# Side-chain changes at the interface of a nanobody and a UBC core domain

The nanobody covers a largely hydrophobic patch of strands and loops, bordered by an acidic loop, on a UBC core domain-containing protein from Protostomia. All structures and binding effects described here, however plausible, are computed predictions and have not been measured.

Target sequence: MATSSGGDSQEGWLFLVASGSGDGSVSWGLENEDDMDLRVWTGTIIGPPRTTYEGRIYNLRIECGDDYPQRPPNVWFITRINMKGIDHMGKVCSRDVPILCKWQNSYTMATLLRDLRRSMTLKENLKLPQPPEGSTY

Starting nanobody: QVQLQESGGGLVQPGGSLRLSCAASGSISSLIFMGWYRQAPGKQREPVAISKTEEKLLYAEPVKGRFTISRDNAQNKVYLQMNSLKPEDTAVYYCWLFDVELFRPSWGQGTQVTVSS

Predicted starting complex, target first:
């Protein structure tokens, strides 16, 4: 996919990428510049150091329903991950993830992705054995 | 917070033209989409035209070739030139801005466009 003249495309297959942190550890964008729907986004998280996630690239599918931002988005990891709150299909289960369970309409995509990355550093997650790097659901 | 003010709606005969304008003010990020949605009575709000950049312009299929979106980034304004209007174009037209960095939409109050049958 060709990059737009005014966009901040970082990759040939992503039209637009916004960064949720100064170090680039979380970001999101669109794969299709012709998509008028704007309901489905791709998120990216870089695994934090001193965890079994370290340095791995995690892609996520993020779906904003009709009631967004009053209701949280639906979130799936595309890249396989072993982490509490993620089911066998990669879906982030809202009852196990506080930011989705206690969603506020003021939360941003950056807030969501940073919180998921922070969850990787929690005692219950940081040493969990991980699937092969780069594998997908 | 972003405020959007539409103008230019009205009553027009089939085949006529209208030009909608929208000015955005307030705290506006450098990475935004602007555009127009519409809602006819009894129907869901639908996208009409979206400017993702000054050069990447998208149109809903029913309006392709008849409507033209343009945008003045210096003044944070977006325009919709509507030509060859049909009765099925009758709707409330909403200016729309999506802040990609904050991941937030903003909506105008809407302006009525009526194309007489």
């Amino acid at each position: 996919m060709a990059t737009s003249s005014g966009g901040d495309s970082q990759e040939g297959w992503l039209f637009l990428v916004a960064s949720g942190s100064g170090d680039g550890s979380v970001s999101w964008g669109l794969e299709n510049e012709d998509d008028m729907d704007l309901r489905v986004w791709t998120g990216t998280i870089i695994g934090p150091p001193r965890t079994t996630y370290e340095g791995r690239i995690y892609n996520l599918r993020i779906e904003c329903g009709d009631d967004y931002p009053q209701r949280p988005p639906n979130v799936w990891f595309i890249t396989r991950i072993n982490m509490k709150g993620i089911d066998h299909m990669g879906k982030v289960c809202s009852r196990d993830v506080p930011i989705l369970c206690k969603w506020q309409n003021s939360y941003t995509m950056a807030t969501l992705l940073r919180d998921l990355r922070r969850s990787m550093t929690l005692k219950e997650n940081l040493k969990l054995p991980q699937p092969p790097e780069g594998s997908t659901y | 917070q972003v405020q959007l003010q539409e103008s230019g709606g009205g009553l027009v005969q089939p085949g006529g033209s209208l030009r909608l304008s929208c000015a955005a003010s307030g705290s506006i990020s450098s990475l935004i989409f602007m555009g127009w949605y519409r809602q006819a009575p009894g129907k869901q709000r639908e996208p009409v035209a979206i400017s993702k950049t000054e050069e990447k312009l998208l149109y809903a299929e029913p309006v392709k070739g008849r409507f033209t979106i343009s945008r003045d980034n210096a003044q944070n304004k977006v325009y919709l030139q509507m030509n060859s209007l049909k009765p099925e174009d009758t709707a409330v037209y909403y200016c729309w801005l999506f802040d990609v960095e904050l991941f937030r939409p903003s909506w105008g109050q809407g302006t009525q466009v009526t194309v007489s049958s």

Numbering runs sequentially along each chain, without an antibody scheme. In the starting model, the binder's CDR1 loop lies against target Leu16, Leu30 and Leu38. CDR2 follows the acidic loop from target Glu33 to Met36, and CDR3 reaches an aromatic cluster of target Trp28, Trp41 and Tyr68. Each variant is compared with its parent, the best design so far, and its changes are carried forward only where stated.

## The hydrophobic patch and its border

T53E, in CDR2, is strongly disfavored by the calculation. Binder Thr53 has no persistent contact with the target, yet the glutamate variant finds no reliable binding orientation. An added negative charge near the acidic loop may be unwelcome, but the contacts do not establish a cause.

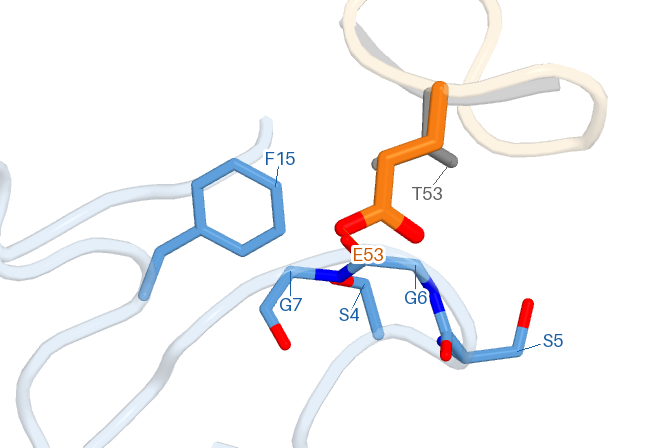
T53E overlaid on the parent's pose, with the old side chain gray, the new one orange, and target Ser4, Ser5, Gly6, Gly7 and Phe15 blue. Only one of the repeated predictions is pictured each time, with dashes for its possible hydrogen bonds; the text counts only contacts that most of the models share.

The CDR1 change F33W is also strongly disfavored. Binder Phe33 rests against target Leu16, Leu30 and Leu38, whereas the tryptophan variant cannot be placed with confidence. The larger indole probably does not fit among these leucines.

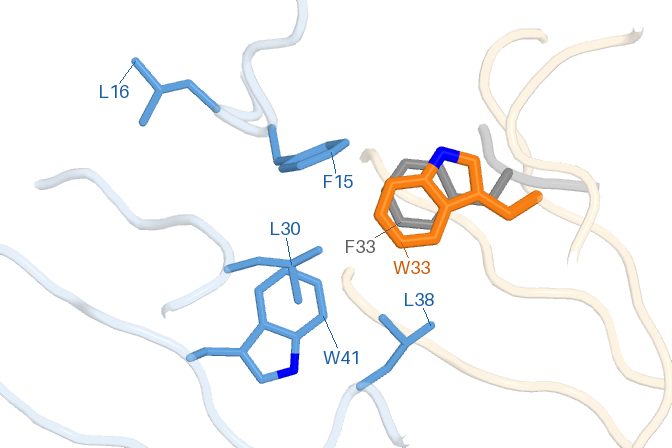
F33W beside target Leu16, Leu30, Leu38 and Trp41.

Together, V100N and F103A in CDR3 are heavily disfavored. Binder Val100 touches target Leu16 and Trp41 and makes a backbone hydrogen bond to Trp28, while binder Phe103 sits among target Trp28, Trp41, Cys64, Tyr68 and Met109. No dependable complex emerges. Either a polar amide on this nonpolar surface or the loss of the ring could be responsible.

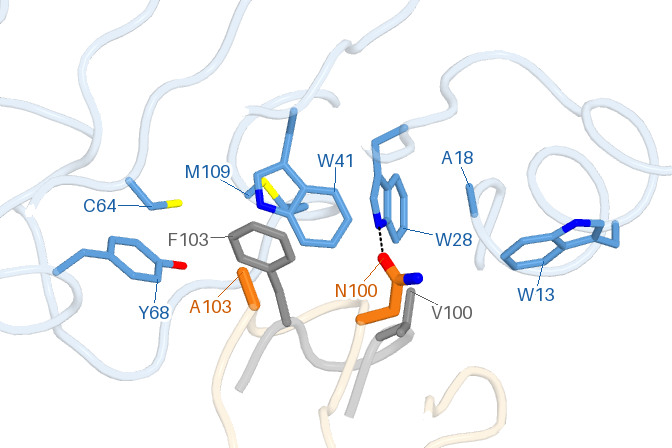
V100N and F103A with target Trp28, Trp41, Cys64, Tyr68 and Met109.

Pairing F33Y with F98V gives another strongly disfavored variant, again without a settled orientation. Tyrosine brings a hydroxyl toward the target's leucines, and valine removes the CDR3 ring that lies against target Trp41. The two possible costs cannot be separated here.

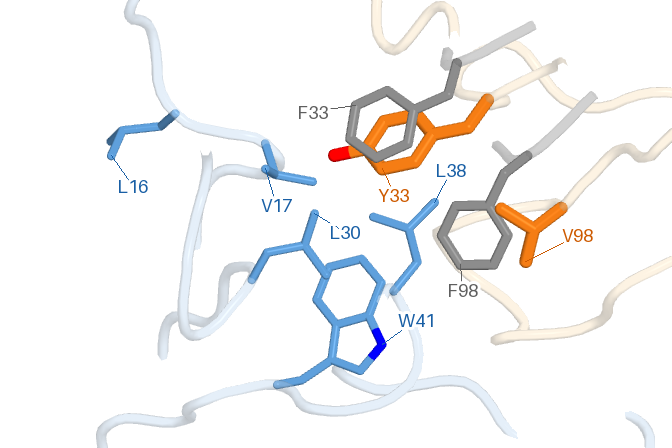
F33Y and F98V near target Leu16, Leu30, Leu38 and Trp41.

T53R with L102R is disfavored by a wide margin. Binder Thr53 has no steady partner and Leu102, in CDR3, only grazes target Thr108, so lost contacts do not explain why the variant has no well-defined position. Even lightly engaged sites may not accept long, charged side chains.

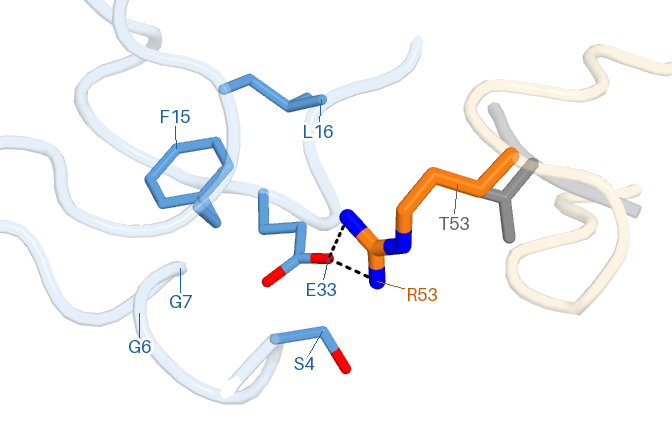
T53R near target Phe15, Leu16 and Glu33.

For T53Y combined with V100L, the calculation strongly favors the parent. The variant has no trustworthy placement. Leucine may overfill the space that binder Val100 occupies beside target Leu16 and Trp41, although the bulky tyrosine could equally be at fault.

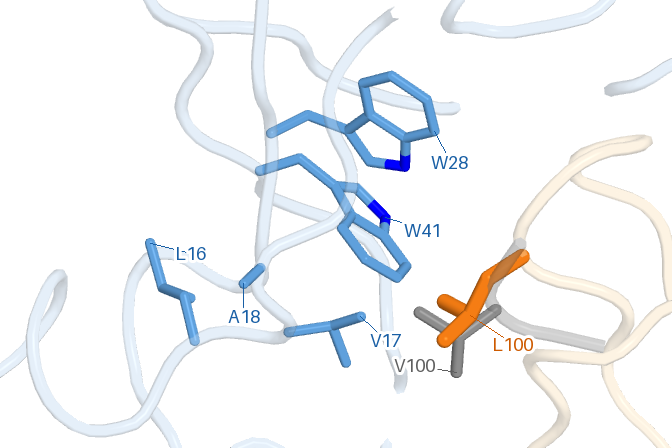
V100L with target Leu16, Val17, Ala18, Trp28 and Trp41.

F98L alone is disfavored. Binder Phe98 lies against target Trp41, and with leucine the arrangement of the complex becomes uncertain. Since leucine is also hydrophobic, the size or flatness of the ring seems to matter.

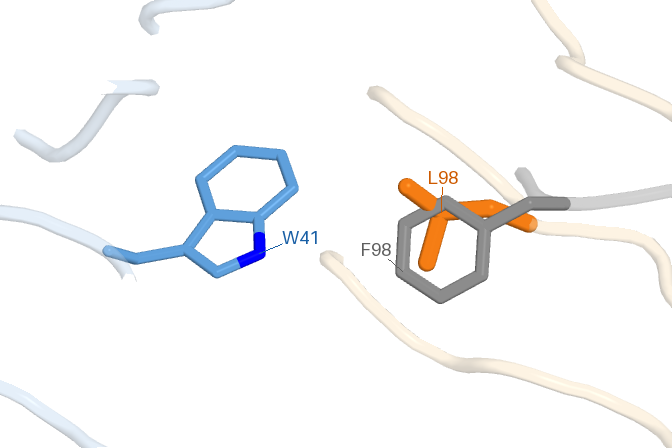
F98L beside target Trp41.

F33L is favored by the calculation and becomes the parent. Binder Leu33 contacts target Val17 and Trp41 in place of the leucines that the phenylalanine touched. CDR2 also adjusts: binder Ile50 reaches target Leu38, and binder Lys52 and Thr53 reach target Leu16, although binder Lys56 loses its salt bridge to target Glu33. The smaller side chain may let the neighboring loop settle closer.

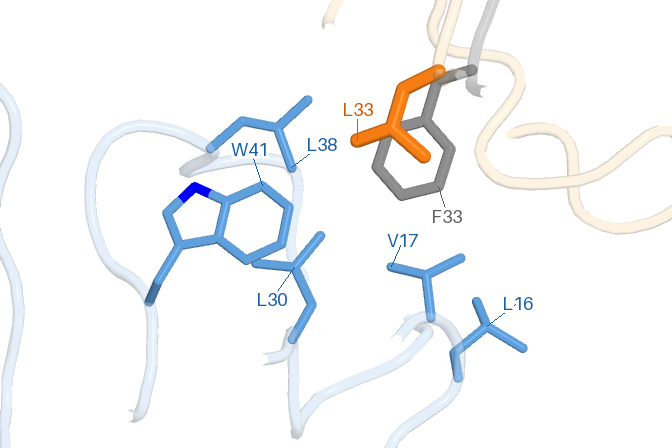
F33L among target Leu16, Val17, Leu30, Leu38 and Trp41.

## The acidic loop and the adjoining strands

In CDR2, K52L is favored and is carried forward. The lysine touches target Leu16 and hydrogen-bonds to the backbone of Glu33 and Asp35, whereas the leucine lies against target Val17, Leu30 and Glu33. Binder Val100 gains target Val17, while binder Leu33, Ile50 and Thr53 give up some packing. Nonpolar coverage appears to be worth more here than the lysine's hydrogen bonds, despite the acidic surroundings.

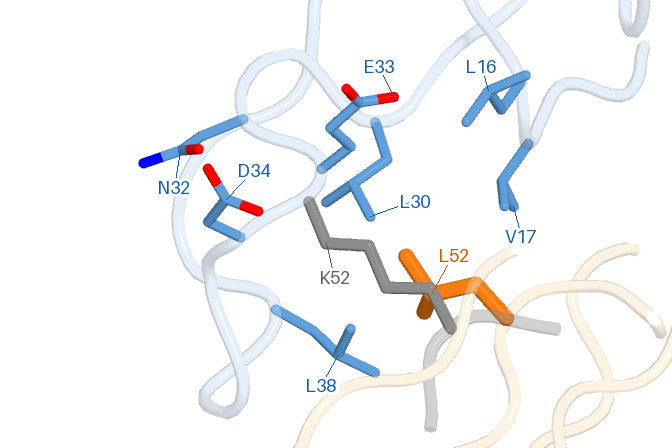
K52L with target Leu16, Val17, Leu30 and Glu33.

The combination of L31F and V100S is strongly disfavored. In the parent, binder Leu31 of CDR1 meets target Ala18, and binder Val100 meets target Val17 and Trp41. The variant yields no convincing complex, perhaps because serine gives up nonpolar packing, because phenylalanine crowds the target's strand, or both.

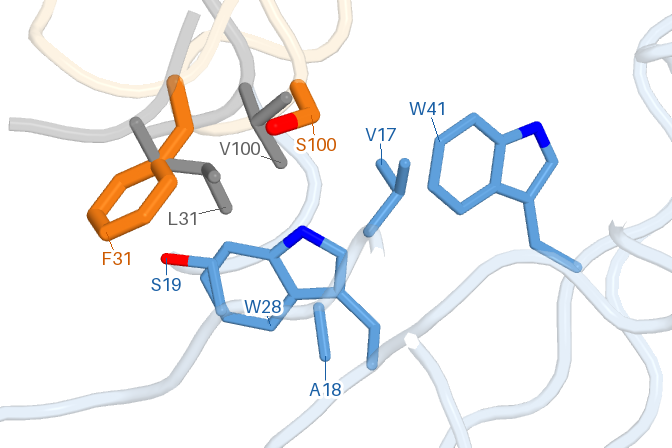
L31F and V100S near target Val17, Ala18, Ser19 and Trp41.

I50M in CDR2 with R104K in CDR3 is strongly favored, and both changes enter the parent. Binder Met50 keeps the isoleucine's contact with target Met36. Binder Lys104 only brushes target Asn105, Ser106 and Tyr107, losing the arginine's hydrogen bonds to their backbone. Elsewhere, binder Thr53 regains target Leu16 and binder Val100 reaches target Ala18. A flexible methionine or a looser edge may improve the overall seating, but the local contacts do not explain so large a gain.

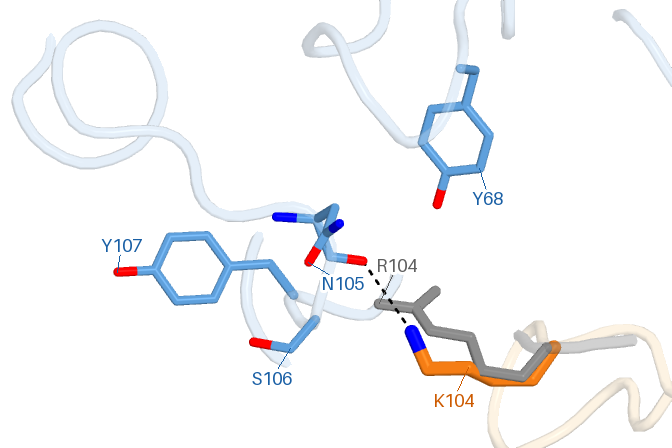
R104K beside target Tyr68, Asn105, Ser106 and Tyr107.

Introducing F98W and V100I together is heavily disfavored by the calculation. Binder Trp98 keeps target Trp41 but trades Leu38 for Tyr68. Binder Ile100 retains target Val17 and the backbone bond to Trp28 while losing Ala18 and Trp41. New contacts farther along CDR3 do not compensate, which suggests that the added bulk displaces the loop from a better fit.

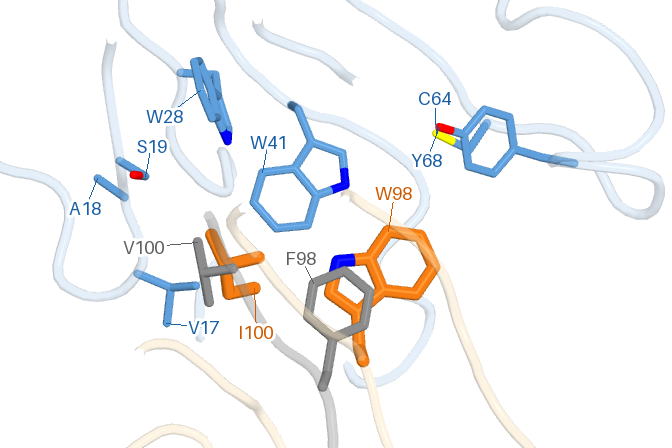
F98W and V100I with target Val17, Ala18, Trp28, Trp41 and Tyr68.

L33F and M50I, which restore the starting residues at both sites, are strongly disfavored. Binder Phe33 adds target Leu30 and Trp41 to the leucine's contacts with Val17 and Leu38, and binder Ile50 still meets target Met36. However, binder Thr53 and Lys56 leave target Leu16, and binder Leu52 shifts from target Val17 to Leu30. The ring may hold CDR2 away, consistent with the F33L result, though the share due to position 50 is unknown.

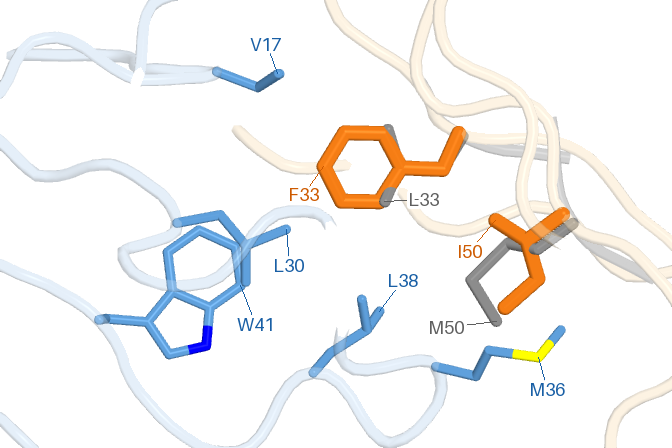
L33F and M50I among target Val17, Leu30, Met36, Leu38 and Trp41.

Y59M is neither favored nor disfavored, and the parent stays as it is. Tyrosine and methionine alike make only glancing contact with target Met36, so this CDR2 side chain probably contributes little.

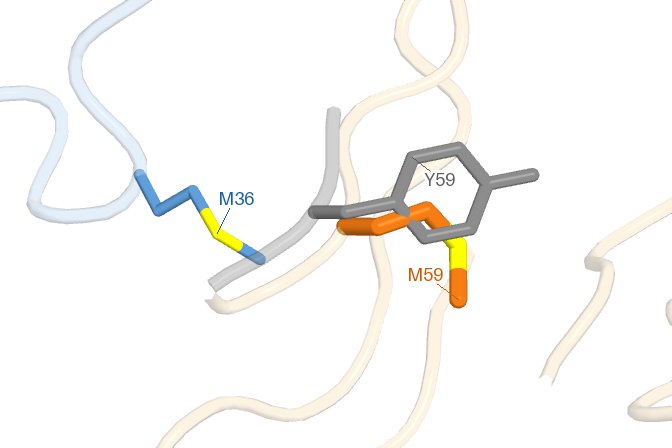
Y59M near target Met36.

## The aromatic cluster and the CDR2 flank

With F103Y, the calculation shows no real preference, and the change is not kept. Binder Tyr103 still contacts target Trp41, Cys64 and Tyr68 and adds a hydrogen bond to the Leu38 backbone, but leaves Trp28 and Met109. Among other shifts, binder Val100 loses its backbone bond to target Trp28, which binder Glu101 now touches. Gains and losses appear to cancel.

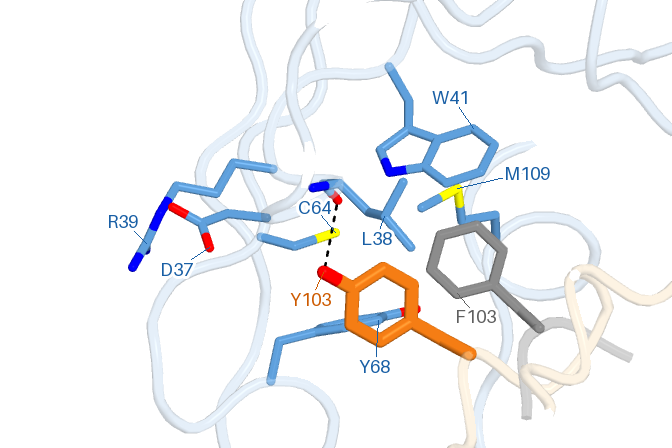
F103Y with target Leu38, Trp41, Cys64, Tyr68 and Met109.

L52N is strongly disfavored. Binder Asn52 keeps target Val17 but loses the leucine's contact with Glu33, and binder Thr53 leaves target Leu16. A restored salt bridge from binder Lys56 to target Glu33 does not make up the difference. As with K52L, the result suggests that this site prefers a nonpolar side chain.

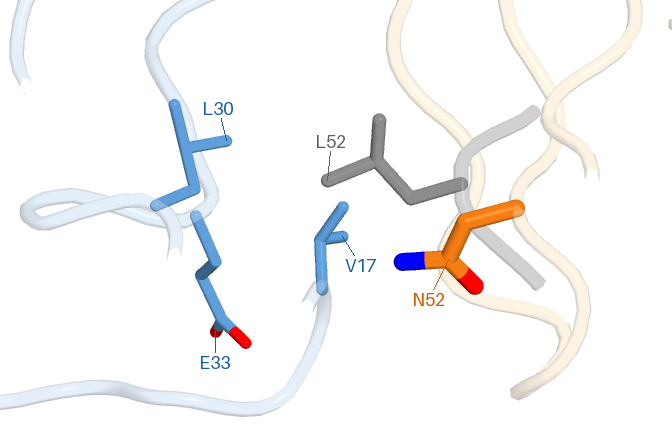
L52N beside target Val17, Leu30 and Glu33.

The pair Y59K and L102A is essentially neutral and is not adopted. Before and after, binder position 59 skims target Met36 and binder position 102 skims target Thr108. Their peripheral location may be why an added charge and a shortened side chain are tolerated.

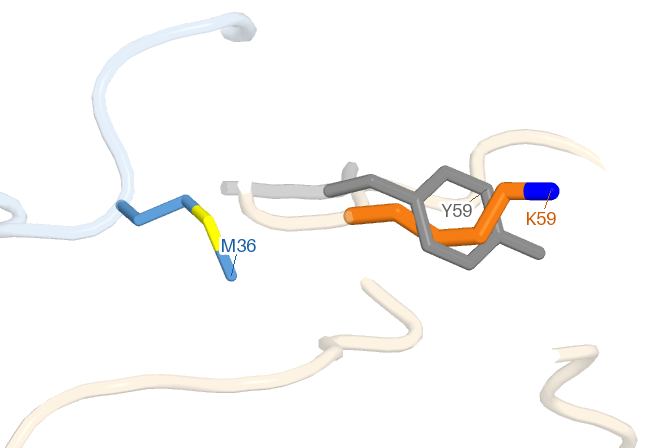
Y59K near target Met36.

L31V with F103W is favored by the calculation, and both are retained. Binder Trp103 lies against target Trp28, Trp41, Thr108 and Met109 and hydrogen-bonds to Tyr68, giving up Cys64. Binder Val31 loses the leucine's contact with target Ser19 and only brushes Ala2, Thr3 and Ala18. Binder Phe98 leaves target Leu38 and Trp41, and binder Val100 leaves target Ala18. A broad ring able to donate a hydrogen bond plausibly suits the aromatic cluster, but neither change is tested alone.

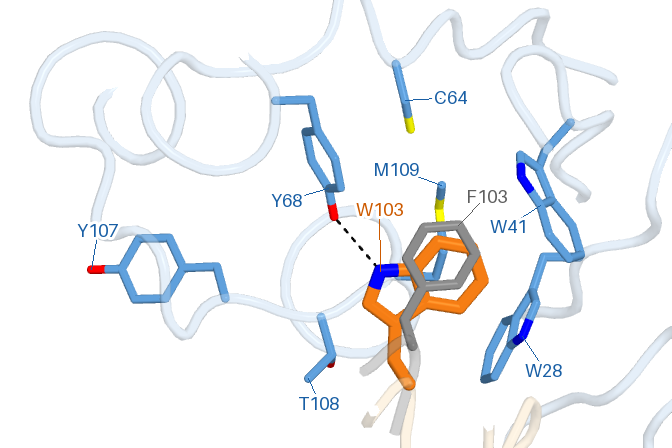
F103W among target Trp28, Trp41, Tyr68, Thr108 and Met109.

## The interface as a whole

The best design overall carries L31V, F33L, I50M, K52L, F103W and R104K. It is strongly favored over the starting nanobody, and its interface is predicted with confidence.

Final nanobody: QVQLQESGGGLVQPGGSLRLSCAASGSISSVILMGWYRQAPGKQREPVAMSLTEEKLLYAEPVKGRFTISRDNAQNKVYLQMNSLKPEDTAVYYCWLFDVELWKPSWGQGTQVTVSS

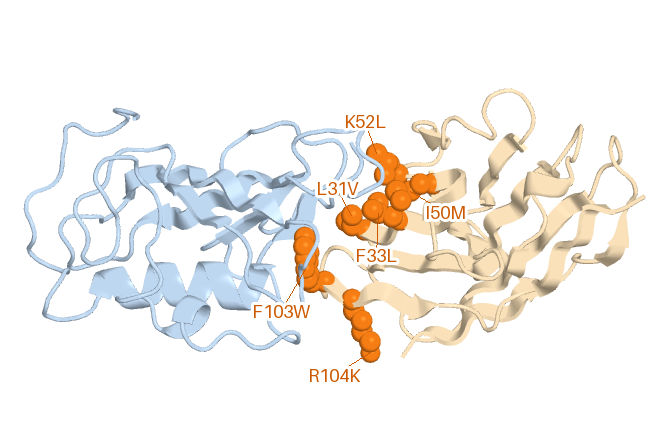
The final complex, with the target pale blue, the binder pale orange, and the side chains that differ from the start as orange spheres.

The predictions favor hydrophobic coverage with carefully sized side chains. Binder position 33 does better with leucine than with an aromatic ring against target Val17 and Leu38, and binder position 52 does better with leucine than with lysine or asparagine. Binder Pro47, Met50 and Leu58 surround target Met36, binder Trp96 covers target Leu38, and binder Lys56 forms a salt bridge with target Asp34. Of these, only position 50 is varied, always alongside another change.

At the aromatic cluster, the predictions favor a large ring at binder position 103, with Val100 beside it contacting target Val17 and Trp41 and bonding through its backbone to Trp28. Phenylalanine remains the preferred residue at binder position 98, although its packing is absent from the final model. Binder positions 59 and 102 tolerate some variation, and the hydrogen bonds of binder Arg104 appear dispensable.

The calculation argues against aromatic bulk at binder position 33 and polarity at 52. Every variant that replaces binder Thr53 or Val100 is also disfavored, though mostly in combination with other changes. For predicted binding to this target, how well the loops fit together seems to matter more than extra contacts at any one residue.